Learning what a phosphoesterase surface asks of a small binder

The target is a phosphoesterase from the Terrabacteria group, possibly a single domain of a longer protein. Phosphoesterases are enzymes that cut phosphate ester bonds. The binder is a minibinder of 68 residues. Every structure and every binding effect described here is a computer prediction; nothing has been measured in a laboratory.

Target sequence: MRILILSDTHSSNVEMDLSSFDYVFHCGDRGVFKKLDNIYYVRGNCDFRGPKEIEMEINNKKFYITHGDMYGVKQDYNRLFYRAKELNADVVLFGHTHRCAHFEIEDILFINPGAYEDTFYVIIDNDSLEYYMGERCYKKFEFKW

Starting binder sequence: MILEFEISYEKDGRRREAKASLNLESREAELEVLGTKFWFLYNGRERSPRRWVRFLRRFARRFARRRR

Predicted structure:
């Protein structure tokens, strides 16, 4: 299972082979506009199209994808956390801050891949959660399915 | 160089300390408040360590105050 997570691409082009991933999630602000069946994106504060939120179940894990701007994620994560609890989410993917983040509150995992315009992205590769900058894996965490 | 420091905050009338670190080379920040561990990577172009310290202090206090 290989999942690509990116956000905040703005004017940058995504230079990866997206068809090699089982899922591609873009957390908003100028998504990925390729016609592939594995690409899922939400509308950010700079976008005019797309859903604001996506819920998806993968291997019995509930993924919740949002840009985060509606929940004030630049200030704190309290409102986003309460929304995630409302949805019974296991994993929250968000963007907006342009800041890579990894934390877990009450068994809900929160992932911000950082801004792709600065070459940051995340790959979940089976049980490995990997933060990249360009071609360099910058940080690894364990991902529990 | 890694800067390690504590952040004082109040929770339920008690003074508590959050643990924080900022790696000036990698721009990684770690924060532990109320048992929750946060990892951040700060990639701001013209940010100083002082702005990061201010961010972590404000963030820790808001997290502690509003986590109820």
């Amino acid at each position: 299972m290989r999942i690509l997570i990116l956000s905040d691409t703005h004017s940058s082009n995504v230079e990866m082979d997206l068809s090699s991933f089982d899922y591609v999630f873009h957390c908003g602000d100028r998504g990925v506009f390729k016609k592939l069946d594995n690409i899922y994106y939400v509308r950010g504060n700079c976008d005019f199209r797309g859903p604001k939120e996506i819920e998806m179940e993968i291997n019995n894990k509930k993924f919740y994808i949002t840009h985060g701007d509606m929940y004030g994620v630049k200030q704190d994560y309290n409102r986003l956390f309460y929304r995630a609890k409302e949805l019974n989410a296991d994993v929250v993917l968000f963007g907006h801050t342009h800041r890579c983040a990894h934390f877990e509150i009450e068994d809900i995992l929160f992932i911000n891949p950082g801004a792709y315009e600065d070459t940051f992205y995340v790959i979940i590769d089976n049980d490995s959660l990997e933060y990249y900058m360009g071609e360099r894996c910058y940080k690894k965490f364990e991902f529990k399915w | 160089m890694i800067l390690e420091f504590e952040i004082s905050y109040e929770k339920d009338g008690r003074r508590r300390e959050a643990k924080a670190s900022l790696n000036l080379e990698s721009r990684e920040a770690e924060l532990e408040v109320l048992g929750t561990k946060f990892w951040f990577l700060y990639n701001g172009r013209e940010r100083s360590p002082r702005r990061w310290v201010r961010f972590l202090r404000r963030f820790a206090r808001r997290f502690a105050r509003r986590r109820r």

The site on the target has three parts. A strand region around C100 to I105, with Y131, Y138, K139 and F141 nearby, offers greasy and aromatic surface. Next to it, a helix carries K74, Q75, Y77, N78 and F81, with D76 close by. Loops add charge through R99, E106, E117 and D118. The starting binder lays its strand 4 (F38 to L41) along the target's strand region and sets its helix 1 (W52 to R66) over R99, the D76 area and I105. This design is the first reference.

What if the binder's loop residue S26 becomes tyrosine and strand residue L41 becomes glutamine, S26Y/L41Q? This candidate ranks worse, so the reference stays. S26 had a backbone hydrogen bond to Y138, which is lost, and Y26 only grazes R136. Q41 keeps its neighbors C100, F120 and Y138, as well as its backbone bond to C100. A polar side chain probably suits that greasy pocket less well than leucine, but the pair can't be separated.

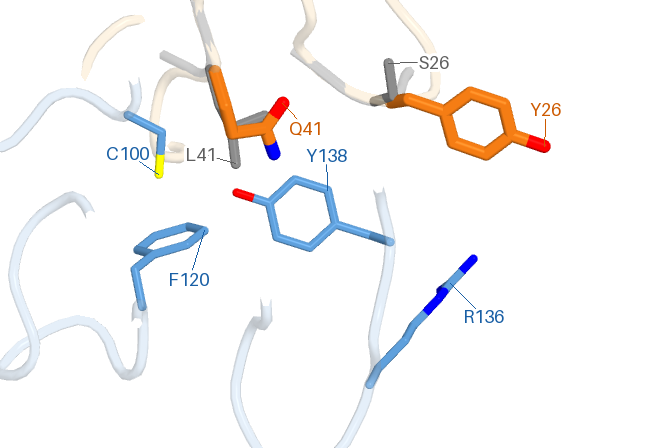
Close-up of S26Y/L41Q with the old side chains in gray, the new ones in orange and target residues C100, F120, R136 and Y138 in blue. Throughout, dashed lines are the polar contacts of just the one model drawn; the description keeps to bonds found in a majority of the models.

What does T36V/R66N do, with one change on strand 4 and one on helix 1? It is predicted to stabilize the complex and becomes the new reference. T36 had only slight contact with E104 and I105, while V36 packs against I105. R66 had a salt bridge with D76; N66 has a hydrogen bond to it instead, and still packs on N78. Nearby, F63 gains contact with N78, although R62 loses its salt bridge with D76. Valine's greasy side chain plausibly suits I105, but neither substitution can claim the gain alone.

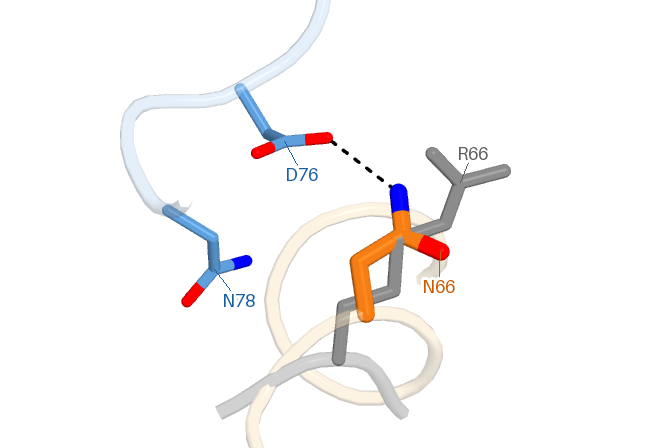
Close-up of R66N beside target residues D76 and N78.

Can leucine replace the tryptophan in the middle of strand 4, W39L? This candidate ranks far worse and is dropped. W39 spreads over C100, A101, H102, Y131, K139 and F141. L39 keeps the backbone pairing with H102 but packs only on K139 and F141. The likely reason is size: leucine is too small to cover what the tryptophan covered.

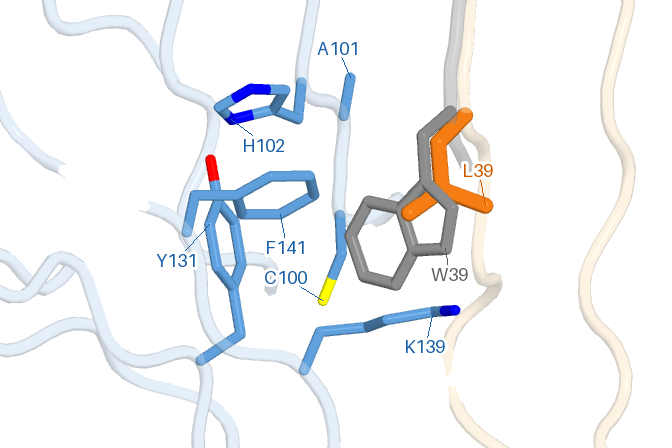
Close-up of W39L with target residues C100, A101, H102, Y131, K139 and F141.

What if two helix 1 residues change together, W52Y/R62T? The predicted ranking stays about the same, and the reference is kept. W52 packed on R99, whereas Y52 has no lasting contact with the target. R62 rested on Q75, and T62 rests on D76 instead. Neither of the original contacts seems essential, at least when both are exchanged at once.

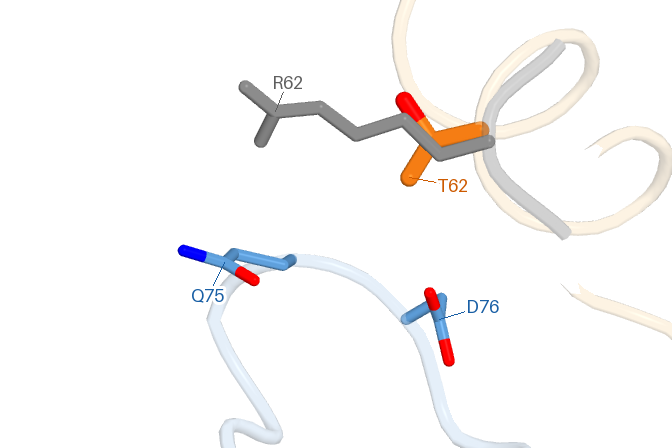
Close-up of R62T with target residues Q75 and D76.

How does the binder respond to R45N/R67W, one substitution in a loop and the other near the end of the chain? It ranks worse, and the reference holds. Position 45 has no steady target contact before or after. R67 had a salt bridge with E106; W67 packs on I105 instead, while V36 loses its own packing there. Giving up a positive charge beside an acidic residue is a plausible cost, though the two substitutions were made together.

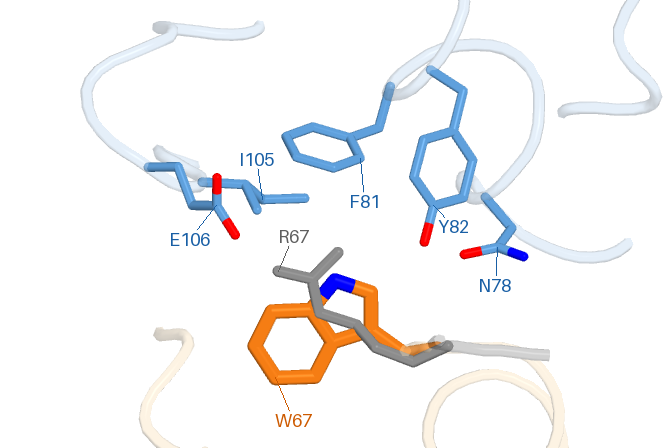
Close-up of R67W with target residues N78, F81, Y82, I105 and E106.

Can helix 1 take a positive charge where it meets R99, through F55R? The candidate ranks about the same, so the reference does not move. F55 packed on R99, and R55 now sits near a residue of like charge. That would normally be unwelcome, yet no penalty appears in the prediction. The new backbone hydrogen bond from S26 to Y138 may or may not offset it; the contacts don't settle this.

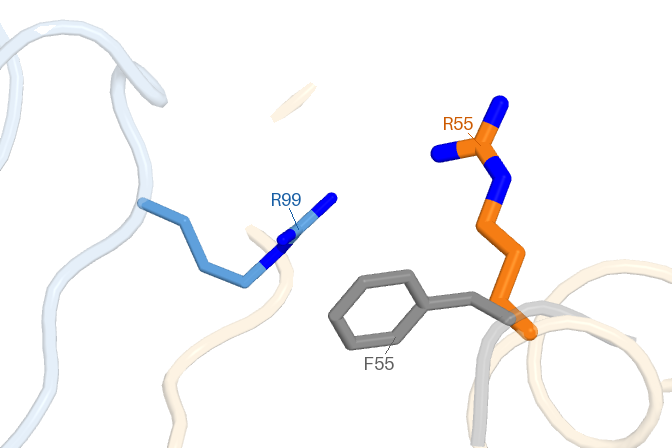
Close-up of F55R beside target residue R99.

What about an acidic residue in the strand 4 pocket, L41D? This one is predicted to destabilize the complex strongly, and it is set aside. L41 packs on C100, F120 and Y138, and its backbone bonds to C100. With D41, the model gives no placement reliable enough for reading contacts. The likely problem is a charged side chain where the target offers mostly greasy surface.

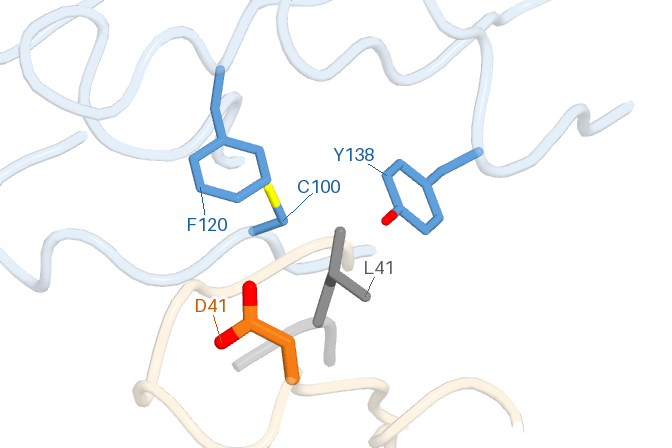
Close-up of L41D, laid onto the earlier design's pose, with target residues C100, F120 and Y138.

Does the far part of helix 1 need an aromatic ring, or will leucine do, as in F63L? The candidate ranks far worse, and the reference remains. F63 packs on N78 and I105 and has a backbone hydrogen bond to N78. L63 has only slight contact with N78, and both V36 and R68 lose contacts as well. Leucine's smaller, non-aromatic side chain probably leaves this spot underfilled.

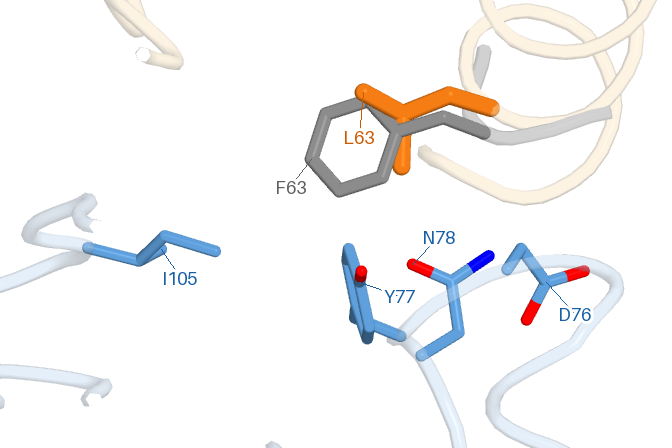
Close-up of F63L with target residues D76, Y77, N78 and I105.

What happens when the long, charged R62 on helix 1 is cut down to serine, R62S? Very little: the predicted ranking is about the same, and the reference is unchanged. R62 packed on Q75, while S62 packs on D76 and forms a hydrogen bond with it. A small polar group may simply make up for the lost reach by pairing with the acid.

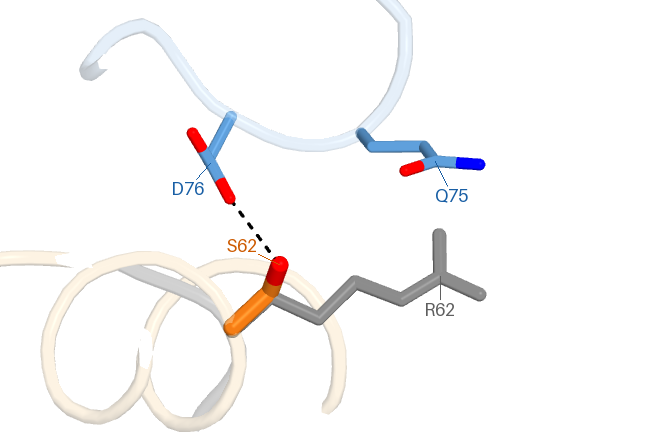
Close-up of R62S with target residues Q75 and D76.

Would a flexible, greasy side chain serve at position 55, as in F55M? It ranks level with the reference, which stays in place. F55 packed on R99, and M55 makes only light contact with it. The loss of packing costs nothing visible, which suggests that this contact contributes little.

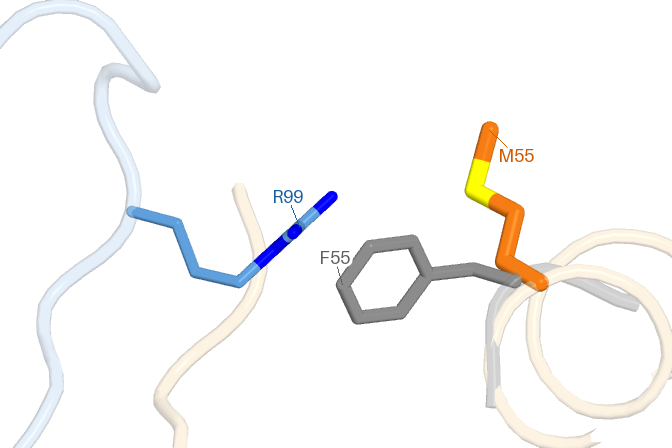
Close-up of F55M beside target residue R99.

Can one positive residue stand in for another at R67, as in R67K? This candidate ranks worse and is not carried forward. K67 keeps the salt bridge with E106, so the charge pairing alone doesn't explain the result. Contacts elsewhere do fade: V36 with I105, F38 with Y77, and the backbone bond from F63 to N78. Why this exchange should disturb them is not clear from the contacts.

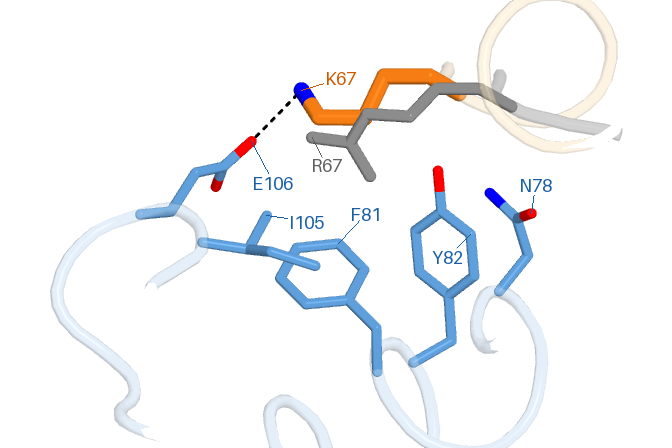
Close-up of R67K with target residues N78, F81, Y82, I105 and E106.

What does reversing a charge on strand 3 do, with E30R? The ranking is about the same, and the reference continues. E30 only brushed K139, and R30 places a like charge near it. Because the original contact was so slight, there was probably little to lose.

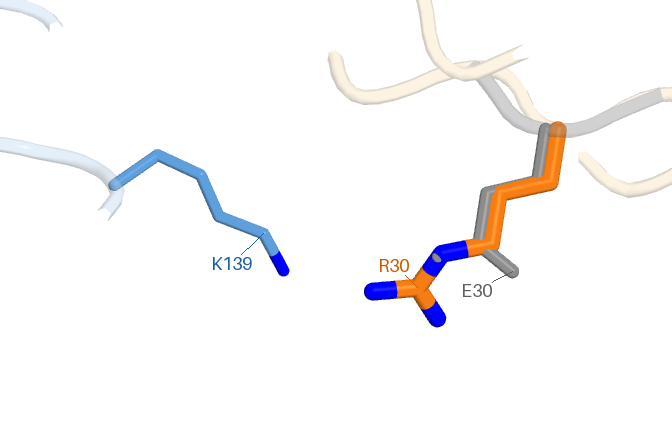
Close-up of E30R beside target residue K139.

If methionine and arginine can sit at position 55, what of a larger ring, F55W? This too is predicted to be about as good as the reference, which is retained. W55 packs on R99 just as F55 did, and S26 gains its backbone hydrogen bond to Y138. The extra aromatic surface brings no visible benefit.

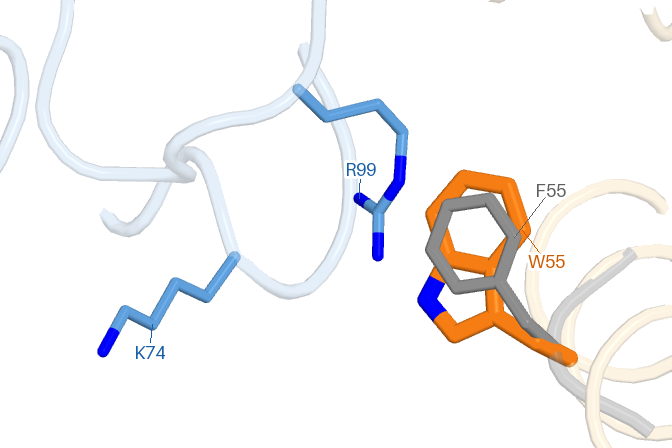
Close-up of F55W with target residues K74 and R99.

What if lysine at position 67 is combined with a neutral side chain at 62, R62Q/R67K? The pair ranks worse, leaving the reference as it was. Q62 has only faint contact with Q75, D76 and N78. K67 again holds its salt bridge with E106, and V36 again loses I105. R67K alone also ranked worse, so it may account for the result, but the share due to R62Q is unknown.

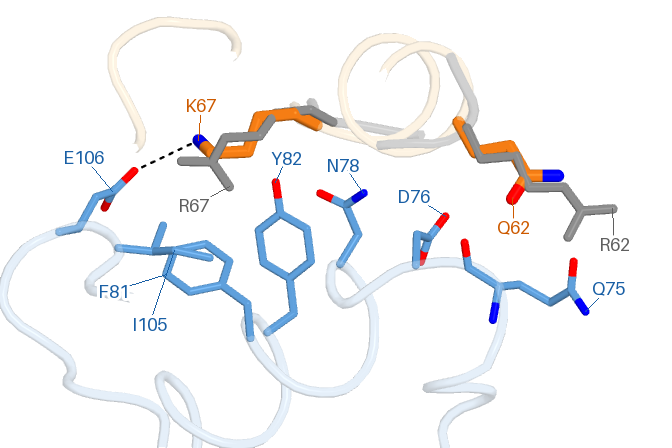
Close-up of R62Q/R67K with target residues Q75, D76, N78, F81, Y82, I105 and E106.

Position 52 changed earlier only alongside another residue, so what does W52Y do by itself? It ranks about the same, and the reference stands. W52 packed on R99; Y52 has a hydrogen bond to R99 instead. Tyrosine's polar group may compensate for the smaller ring system.

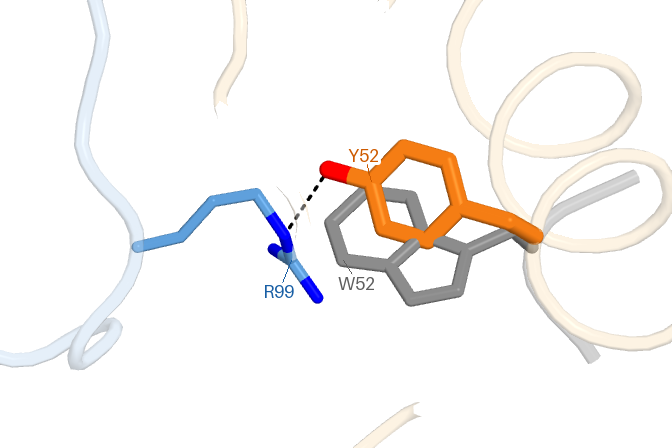
Close-up of W52Y beside target residue R99.

Does F59, in the middle of helix 1, need its ring, or can it be leucine, F59L? This candidate is predicted to stabilize the complex and becomes the reference. L59 still packs on D76 and Y77, as F59 did. R58 gains hydrogen bonds to Q75 and to the backbone of K74 and Q75, while V36, R62 and F63 each lose a contact. The smaller side chain may leave more room for R58, though that is only an inference.

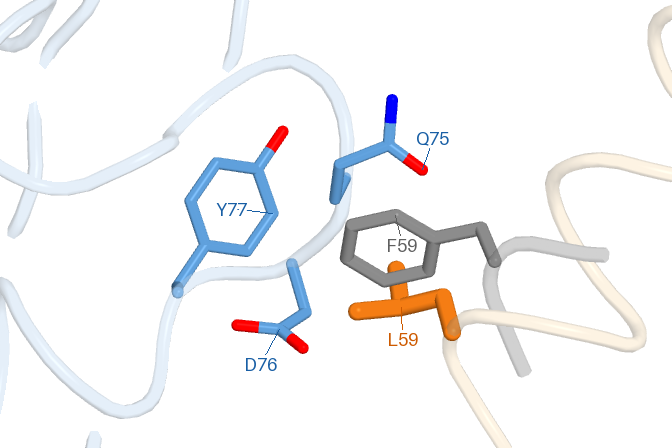
Close-up of F59L with target residues Q75, D76 and Y77.

The best design overall therefore carries T36V/R66N and F59L, and it ranks far better than the starting binder.

Final binder sequence: MILEFEISYEKDGRRREAKASLNLESREAELEVLGVKFWFLYNGRERSPRRWVRFLRRLARRFARNRR

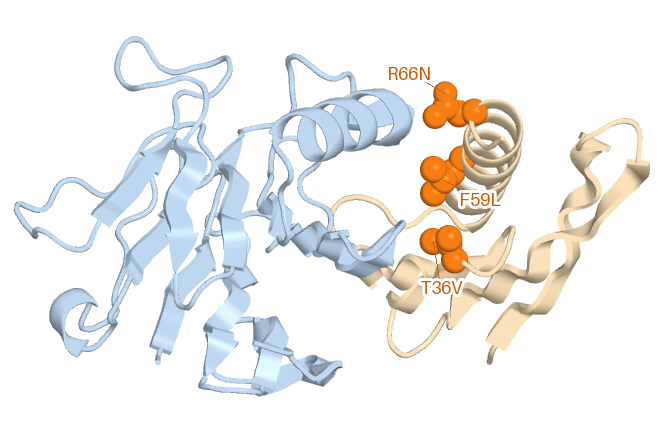
The whole final complex, with the target in pale blue, the binder in pale orange and the side chains that differ from the start as orange spheres.

What does this target want from a binder? The predictions favor a broad greasy strand first. Position 39 should keep its tryptophan, which covers C100, A101, Y131, K139 and F141. Position 41 should stay greasy against C100, F120 and Y138: aspartate fares very badly there, and glutamine fared worse in a pair.

On the helix, position 63 favors phenylalanine near I105, whereas position 59 does better with leucine over D76 and Y77. An aromatic ring is therefore not the answer everywhere. At the chain's end, position 67 favors arginine facing E106; lysine keeps the charge but ranks worse. Valine at 36 and asparagine at 66 are favored as a pair, with their separate shares unknown.

Other positions are forgiving. Position 55 accepts arginine, methionine or tryptophan beside R99, position 52 accepts tyrosine, and position 30 accepts arginine. Position 62 accepts serine, while glutamine was tried there only together with R67K. What the predictions warn against is charge in the pocket at 41, and smaller side chains at 39 and 63.